# Editing a nanobody against a PUM-HD domain-containing protein

The target, a PUM-HD domain-containing protein from Mesangiospermae: MSEITFYSLVVEKCLNLAKEEDRIKIIKELMNSPQFLQILQDAYGNYVIQSALKLCKGALNAALVEAIKPHVPVLWSHPYGKKVILSSSNLKK

The starting nanobody, numbered sequentially along its chain: QVQLVESGGALVQPGGSLRLSCAASGFTHDGVLYRWYRQAPGKEREWVAGMLSGLDVISYEDSVKGRFTISRDDARNTVYLQMNSLKPEDTAVYYCNVRRSGGYWGQGTQVTVSS

In silico complex, binder last:
């Protein structure tokens, strides 16, 4: 298993099972990770991020959107990255 | 002051076992994400194993799966890497990490697998 897949599983578990304060902390650390762009473009990770965009509310959703926005130009040219952009109206043109 | 101290590295014969330890000091481990990396001479550092404590996410790089086990002792604030069936290609300096940033890299512990 790759490190990218491991990070994707961490995010998935946090979305589903962590206490809110632990979930926020881990997702914020992930968004600041050098691997974040790779997760957005991962065959598994892209679905986990799409789920996060749907499930996270308020400040956490806003933070996630702001973390993705600088990568949008690169993501449009990637088959999995494009799916992340298309999944959220806040990320579309 | 925050410190991570890896220990337990040694010279062992192929097929041998070692347990590496990662002791943390100078902070509380509220982050529950633990990782082990290794770096062989002339190669880039590679991820070996990861654990999200309390949520049962544990994963390994393919070449060590089934041979290495990551674990944690809450009472000692220590993370372990149990390494069994060691091979010469496992020779490297091993590092633990409990946060994403490079500010918490220790000095590492040398593992050498040689006849």
């Amino acid at each position: 298993m790759s490190e990218i897949t491991f990070y994707s599983l961490v995010v998935e578990k946090c979305l589903n099972l962590a206490k809110e304060e632990d979930r926020i902390k881990i997702i914020k650390e992930l968004m600041n990770s050098p691997q974040f762009l790779q997760i957005l473009q991962d065959a598994y990770g892209n679905y986990v991020i799409q789920s996060a965009l749907k499930l996270c509310k308020g400040a956490l959703n806003a933070a996630l959107v702001e973390a993705i926005k600088p990568h949008v130009p690169v993501l449009w040219s990637h088959p999995y990255g494009k799916k992340v952009i298309l999944s959220s109206s806040n990320l579309k043109k | 002051q925050v410190q991570l101290v890896e220990s337990g590295g040694a010279l062992v014969q192929p097929g041998g076992s070692l347990r590496l330890s990662c002791a943390a000091s100078g902070f509380t481990h509220d982050g529950v994400l633990y990782r082990w990396y290794r770096q062989a001479p002339g190669k880039e550092r590679e991820w070996v194993a990861g654990m999200l404590s309390g949520l049962d996410v544990i994963s390994y790089e393919d070449s060590v799966k089934g041979r290495f086990t990551i674990s944690r002792d809450d009472a000692r604030n220590t993370v372990y890497l149990q390494m069994n069936s060691l091979k010469p290609e496992d020779t490297a300096v091993y590092y633990c990490n409990v946060r994403r940033s490079g500010g918490y890299w220790g000095q590492g512990t040398q593992v050498t697998v040689s006849s």

Every structure and outcome here comes from prediction, not experiment.

## 1. Leucine 55 to valine

The first variant changes leucine 55 to valine in the binder's CDR2. Predicted binding is diminished. Leu55 rests against target Leu17, while the variant has no reliable docked position. Valine is also hydrophobic, but may be too short to reach its partner.

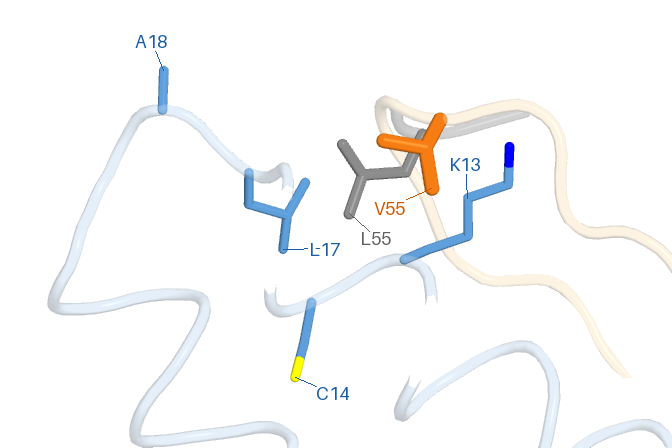
Leucine 55 to valine near target Lys13, Cys14, Leu17 and Ala18, with the old side chain gray, the new one orange and target residues blue. Each close-up shows one of several predicted models, with close polar atoms joined by dashes; a bond that most other predictions lack is treated as absent in the text.

## 2. Methionine 51 to tyrosine

Next is methionine 51 to tyrosine, also in CDR2: no real effect on predicted binding. Both side chains only graze target Phe6, so the ring adds little. Binder Arg35 picks up packing against target Tyr7, but the starting design remains the current lead.

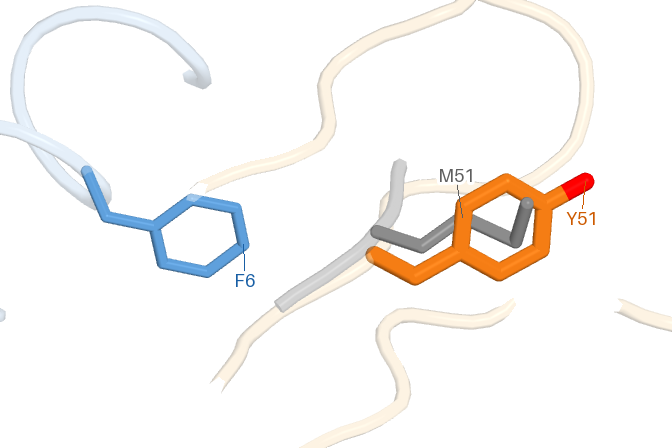
Methionine 51 to tyrosine beside target Phe6.

## 3. Leucine 33 to lysine, leucine 52 to isoleucine

Combining leucine 33 to lysine in CDR1 with leucine 52 to isoleucine in CDR2 greatly reduces predicted affinity. The leucines cover a hydrophobic helix face on the target, Leu33 at Phe6 and Tyr7, and Leu52 at Val10. The variant finds no convincing fit. Burying lysine's charge could be costly, though either edit may contribute.

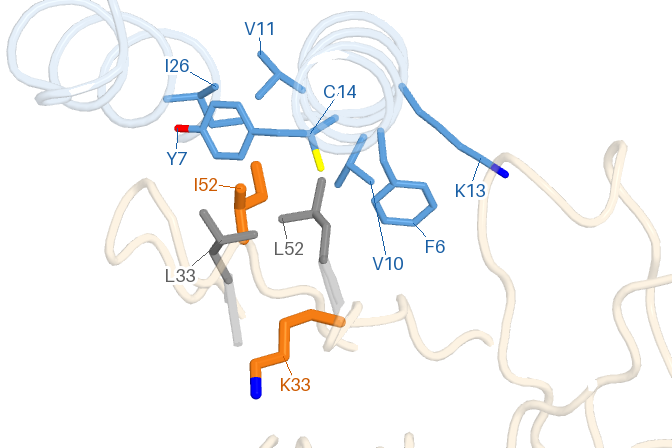
Leucine 33 to lysine and leucine 52 to isoleucine, with target residues including Phe6, Tyr7 and Val10.

## 4. Aspartate 30 to glutamate, valine 57 to alanine

With aspartate 30 to glutamate in CDR1 and valine 57 to alanine in CDR2, affinity is predicted to be lower than the current lead's. Asp30 has no consistent target contact, whereas Val57 lies against target Phe6 and Lys13. The variant's placement is uncertain. Lost packing at 57 is a plausible cause, but the edits are not tested separately.

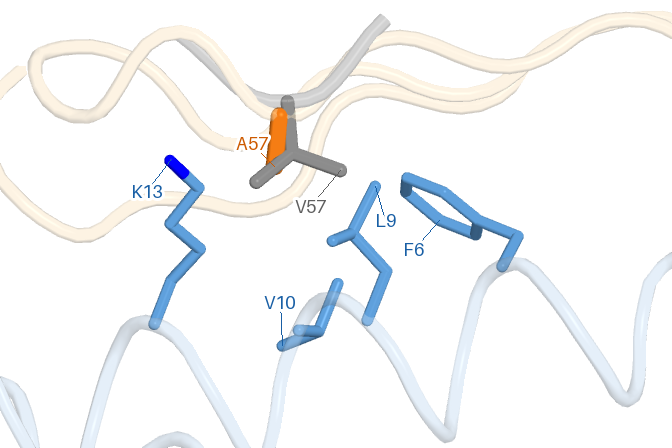
Valine 57 to alanine near target Phe6, Leu9, Val10 and Lys13.

## 5. Leucine 55 to arginine

Here the edit is leucine 55 to arginine. Modelled binding is weakened. A long, charged side chain replaces the one touching target Leu17, and no dependable complex emerges. Taken with the valine variant, this suggests the position needs both reach and hydrophobic character.

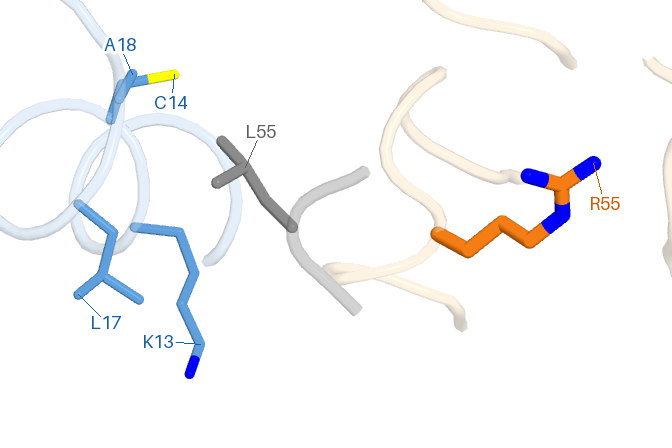
Leucine 55 to arginine, laid onto the earlier design's pose, near target Lys13, Cys14, Leu17 and Ala18.

## 6. Valine 57 to methionine, serine 59 to leucine

Valine 57 to methionine plus serine 59 to leucine, both in CDR2: strongly unfavorable in the prediction. Val57 meets target Phe6 and Lys13, and Ser59 sits against target Met1 and Phe6. The variant does not dock convincingly, perhaps because two larger side chains crowd the space around Phe6.

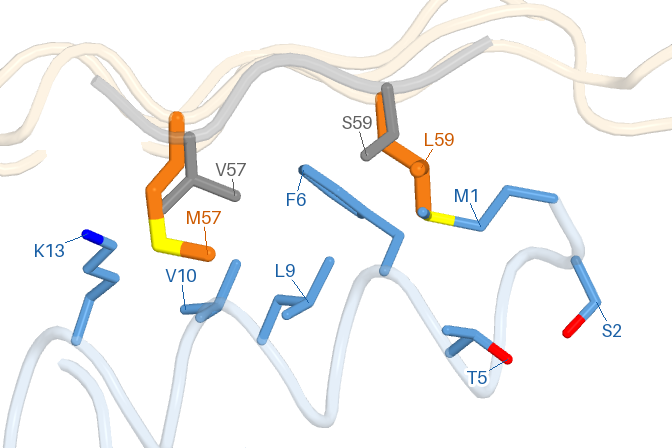
Valine 57 to methionine and serine 59 to leucine, laid onto the earlier pose, with target residues including Met1, Phe6 and Lys13.

## 7. Arginine 99 to glycine

In CDR3, arginine 99 to glycine is predicted to enhance affinity. Neither residue touches the target consistently, so contacts do not explain the gain. Glycine may let the loop adopt a shape that a side chain hinders. This variant becomes the current lead.

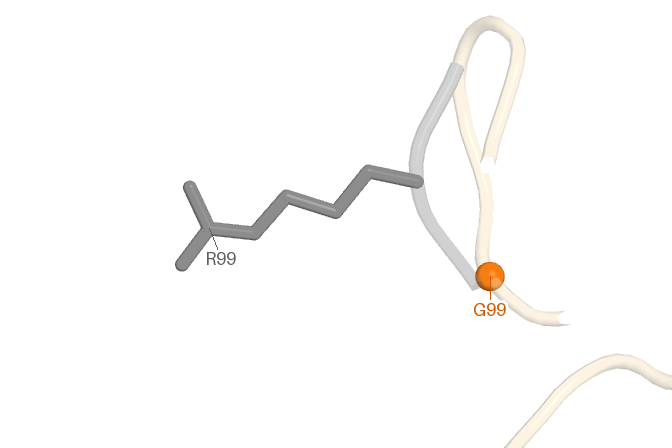
Arginine 99 to glycine, with no target residue close enough to draw.

## 8. Leucine 33 to histidine

After leucine 33 to histidine, the computed affinity is far below the current lead's. Leu33 now nestles among target Phe6, Tyr7 and Val10, while the histidine variant cannot be placed reliably. A flat, polar ring seems poorly suited to this hydrophobic patch, echoing the variant that carried lysine here.

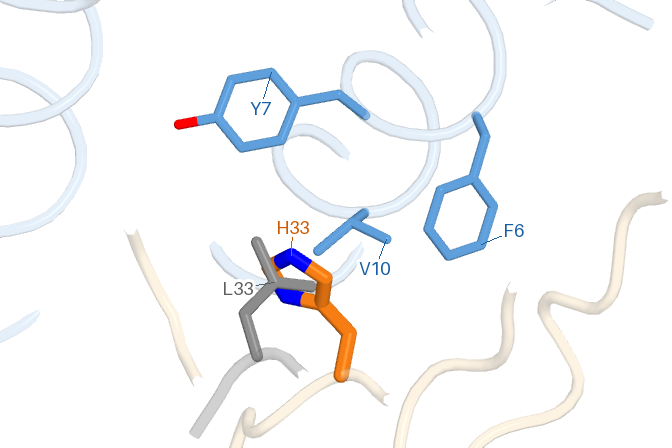
Leucine 33 to histidine beside target Phe6, Tyr7 and Val10.

## 9. Leucine 52 to phenylalanine, serine 101 to tyrosine

This variant pairs leucine 52 to phenylalanine with serine 101 to tyrosine in CDR3. Predicted binding is sharply diminished. Leu52 contacts target Val10, and Ser101 just brushes target Glu29. With both rings in place, no clear binding position appears. Added bulk may be responsible, at either site or both.

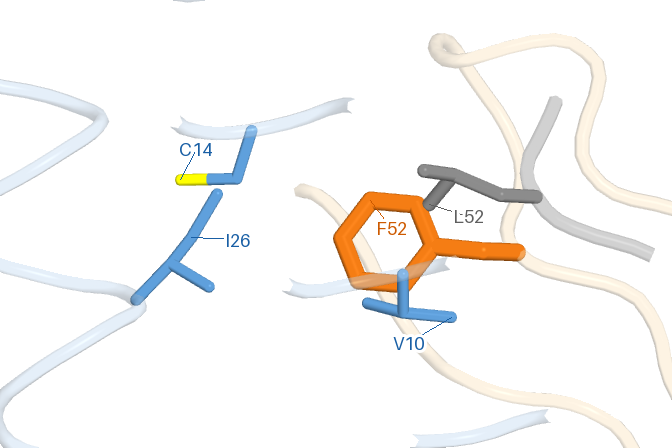
Leucine 52 to phenylalanine near target Val10, Cys14 and Ile26.

## 10. Leucine 52 to tyrosine, serine 101 to arginine

Leucine 52 to tyrosine with serine 101 to arginine: unfavorable for modelled binding. Tyr52 keeps target Val10 and reaches Ile26, while Arg101 skims target Asn32 instead of Glu29. Binder Leu55 gains target Cys14 and binder Val57 gains Val10, but binder Arg35 leaves Phe6. A ring can evidently be accommodated at 52, and the contacts do not explain the decline.

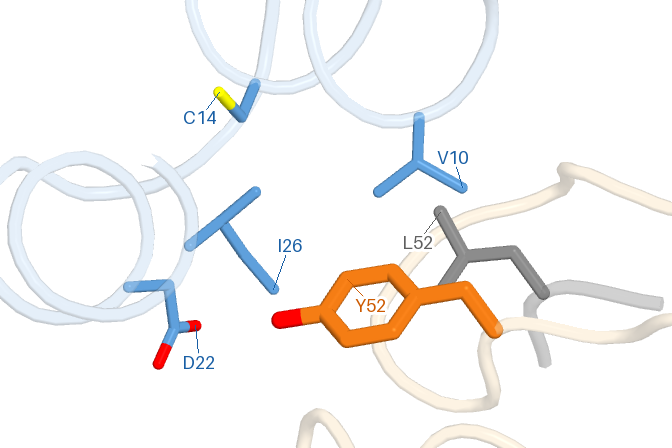
Leucine 52 to tyrosine near target Val10, Cys14, Asp22 and Ile26.

## 11. Leucine 33 to isoleucine, leucine 52 to valine

Together, leucine 33 to isoleucine and leucine 52 to valine raise predicted affinity. Ile33 retains target Phe6 and Tyr7, gives up Val10, and meets Glu29 through packing and a backbone hydrogen bond. Val52, though smaller than leucine, adds target Phe6 and Ile26 to Val10.

Binder Val32 now lies against target Lys25 and hydrogen bonds through its backbone to Glu29. Binder Arg35 hydrogen bonds to target Tyr7, while binder Arg100 loses a salt bridge with Glu29. The two compact, branched side chains may let the loops settle closer, though neither can be credited alone. Both carry forward in the current lead.

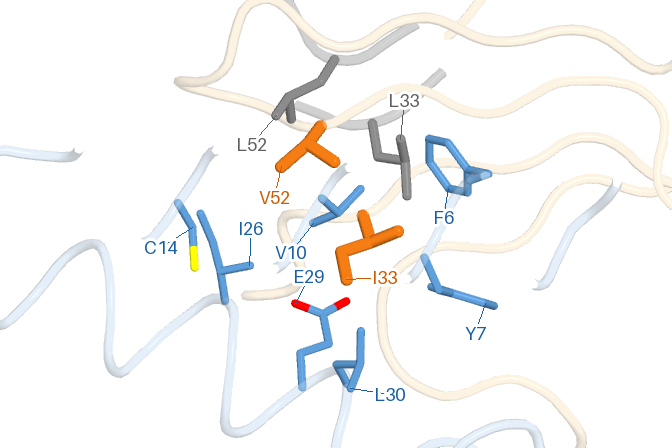
Leucine 33 to isoleucine and leucine 52 to valine, with target residues including Phe6, Tyr7, Val10, Ile26 and Glu29.

## 12. Valine 32 to glutamine

With valine 32 to glutamine in CDR1, predicted affinity is much lower than the current lead's. Gln32 keeps valine's packing on target Lys25 and Ile26 and its backbone hydrogen bond to Glu29. Elsewhere, binder Leu55 loses target Val10, and binder Gly99 loses its own backbone bond to Glu29. The longer, polar side chain may disturb how the neighboring loops sit.

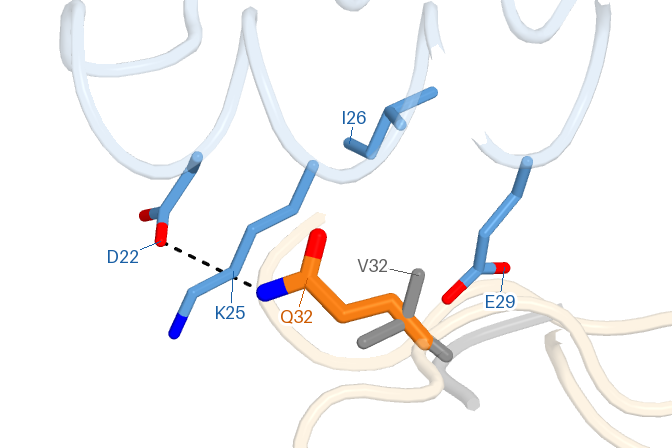
Valine 32 to glutamine near target Asp22, Lys25, Ile26 and Glu29.

## 13. Isoleucine 33 to methionine, glycine 99 to glutamate

Here isoleucine 33 to methionine joins glycine 99 to glutamate. Computed binding is greatly diminished. Met33 keeps isoleucine's packing partners and adds target Val10, but binder positions 32, 33 and 99 all lose their backbone hydrogen bonds to target Glu29. Glu99 presses against that residue instead, bringing like charges together.

Binder Arg35 swaps packing on target Tyr7 for a salt bridge with Glu29, binder Val52 leaves Phe6, and binder Leu55 gains Ala18. The lost hydrogen bonds probably outweigh the additions, though the blame cannot be divided between the edits.

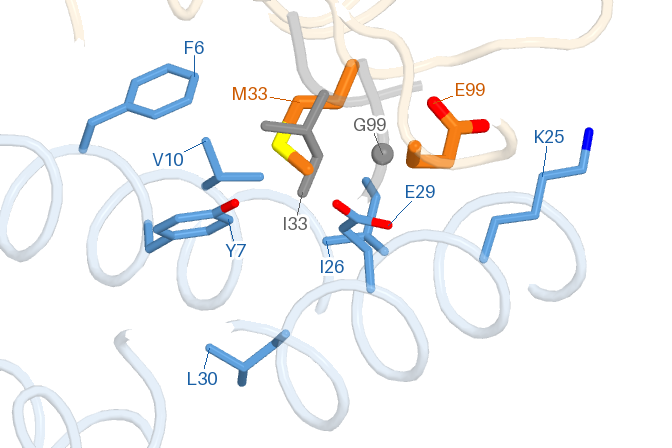
Isoleucine 33 to methionine and glycine 99 to glutamate, with target residues including Phe6, Tyr7, Val10 and Glu29.

## 14. Valine 32 to tryptophan, arginine 35 to isoleucine

Valine 32 to tryptophan and arginine 35 to isoleucine, both in CDR1: very unfavorable in the prediction. Trp32 leans on target Glu29 but loses valine's backbone bond to it, along with Lys25 and Ile26. Ile35 touches target Phe6 and Tyr7 but cannot supply arginine's hydrogen bond to Tyr7. Binder Leu55 also leaves target Val10 and Cys14, and binder Gly99 releases Glu29. Either edit could account for the drop.

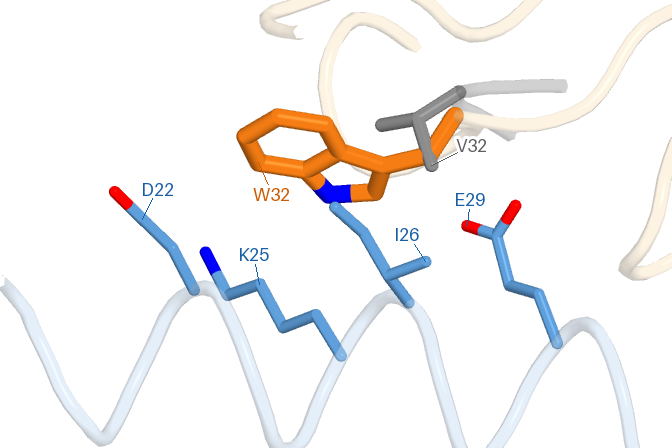
Valine 32 to tryptophan near target Asp22, Lys25, Ile26 and Glu29.

## 15. Valine 32 to tyrosine, isoleucine 33 to leucine

Pairing valine 32 to tyrosine with isoleucine 33 to leucine markedly reduces predicted affinity. Tyr32 keeps valine's contacts, adds packing on target Glu29 and Asp22, and hydrogen bonds to Asp22. Leu33 trades target Tyr7 for Leu30, and binder Asn97 and Trp105 reach target Pro34.

Yet binder Leu55 again loses target Val10 and Cys14, and binder Gly99 its bond to Glu29. Every larger residue tried at 32 comes with losses at 55 and 99, suggesting that bulk here shifts the whole binder.

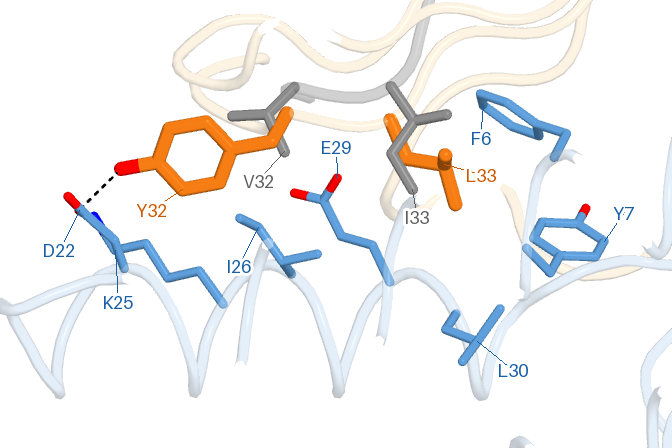
Valine 32 to tyrosine and isoleucine 33 to leucine, with target residues including Tyr7, Asp22, Glu29 and Leu30.

## 16. Glycine 99 to valine, arginine 100 to glutamine

With glycine 99 to valine and arginine 100 to glutamine in CDR3, expected affinity is far lower than the current lead's. Gly99's backbone bonds to target Glu29 and Arg100 rests on target Asn32, whereas the variant has no trustworthy pose. The edits are not separated, but the result fits the idea that a side chain at 99 hinders this loop.

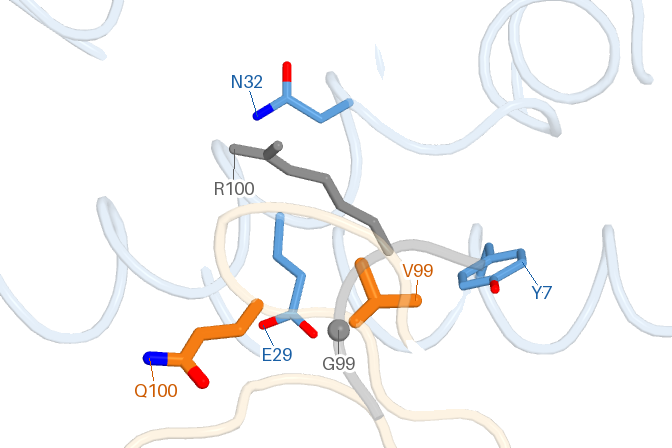
Glycine 99 to valine and arginine 100 to glutamine, laid onto the earlier pose, near target Tyr7, Glu29 and Asn32.

## 17. Methionine 51 to isoleucine

This variant changes methionine 51 to isoleucine. Predicted binding is essentially unaffected. Like methionine and tyrosine, isoleucine makes only glancing contact with target Phe6, so the position seems peripheral. The current lead keeps Met51.

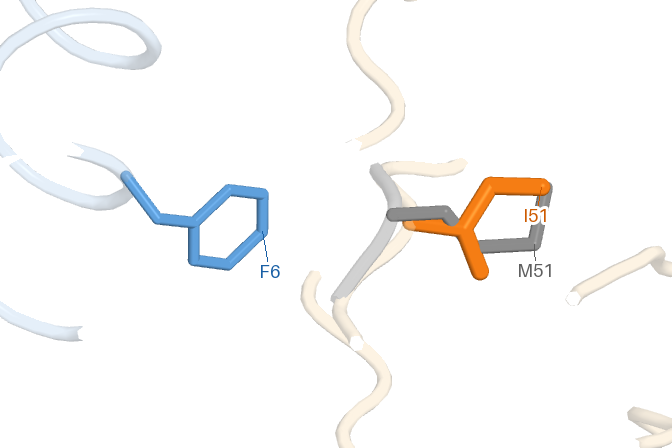
Methionine 51 to isoleucine beside target Phe6.

## 18. Serine 59 to valine

Serine 59 to valine: strongly unfavorable for modelled binding. Ser59 tucks against target Met1 and Phe6, and the variant yields no credible complex. Valine is only a little larger, but it is branched and lacks the hydroxyl. Along with the variant carrying leucine here, this points to a need for something small, perhaps also polar.

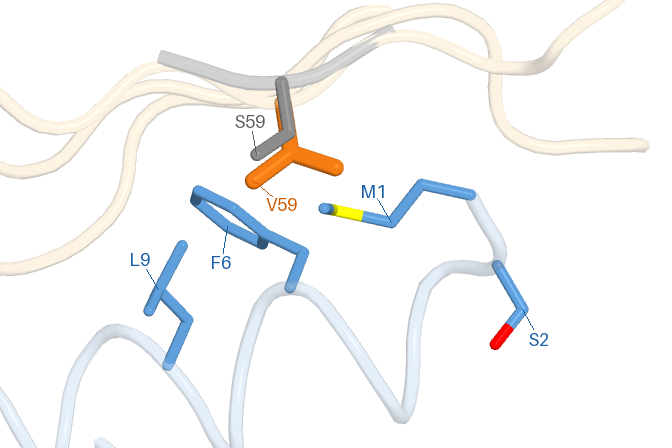
Serine 59 to valine, laid onto the earlier pose, near target Met1, Ser2, Phe6 and Leu9.

## 19. Arginine 100 to asparagine, glycine 102 to tyrosine

In CDR3, arginine 100 to asparagine together with glycine 102 to tyrosine increases predicted affinity. Asn100 gives up arginine's contact with target Asn32 and only grazes Glu29. Where Gly102 has no lasting contact, Tyr102 spreads across target Asn32, Ser33 and Pro34, at the turn from helix into loop. Aromatic rings often pack well against proline, so this may drive the gain, though the tyrosine is never tested alone. Both edits are kept.

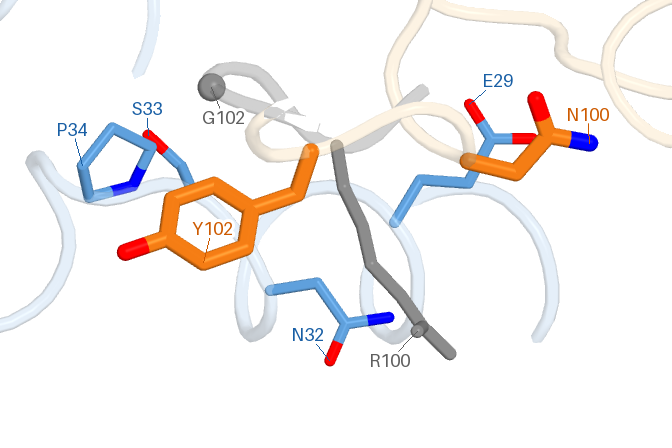
Arginine 100 to asparagine and glycine 102 to tyrosine, with the old binder laid onto the new pose, near target Glu29, Asn32, Ser33 and Pro34.

## What this target wants from a binder

The best design overall is variant 19: QVQLVESGGALVQPGGSLRLSCAASGFTHDGVIYRWYRQAPGKEREWVAGMVSGLDVISYEDSVKGRFTISRDDARNTVYLQMNSLKPEDTAVYYCNVGNSYGYWGQGTQVTVSS

It carries leucine 33 to isoleucine, leucine 52 to valine, arginine 99 to glycine, arginine 100 to asparagine and glycine 102 to tyrosine. Its predicted binding is far better than the starting design's, and its interface is modelled with confidence.

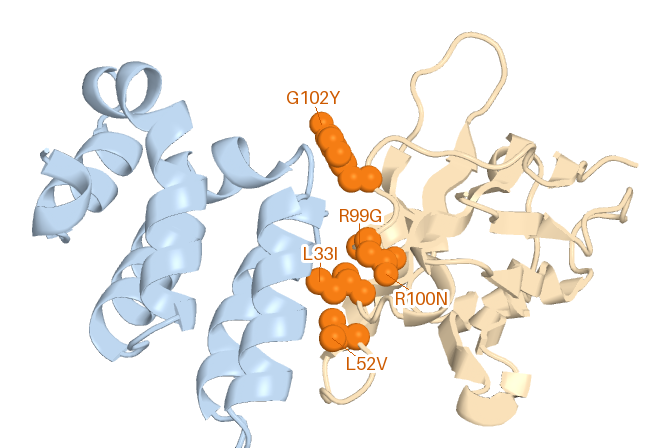
The final complex, with the target pale blue, the binder pale orange and side chains that differ from the start as orange spheres.

The predictions favor compact aliphatic side chains over the target's helical patch of Phe6, Val10, Ile26 and Leu30, supplied by binder Val32, Ile33, Val52 and Val57. Binder Leu55 provides longer hydrophobic reach toward target Cys14 and Leu17.

Polar contacts surround this core. The backbones of binder Val32 and Ile33 hydrogen bond to target Glu29, and that of binder Asp30 to Lys25. Binder Arg35 bonds to target Tyr7 and forms a salt bridge with Glu3. In the binder's framework, never edited here, Tyr37 bonds to target Glu3, Trp47 covers Ser2, Glu3 and Phe6, and Asp62 holds the backbone of Met1.

The predictions also favor serine at binder position 59, glycine at 99, and tyrosine at 102 alongside asparagine at 100, while 51 tolerates both replacements tried. They disfavor charged or polar residues at 33, shortening or charging 55, and extra bulk at 32 or 59, with the same suggested for 52 by paired edits only. Above all, they discourage adding local contacts at the cost of the packing and backbone hydrogen bonds that seat the other loops.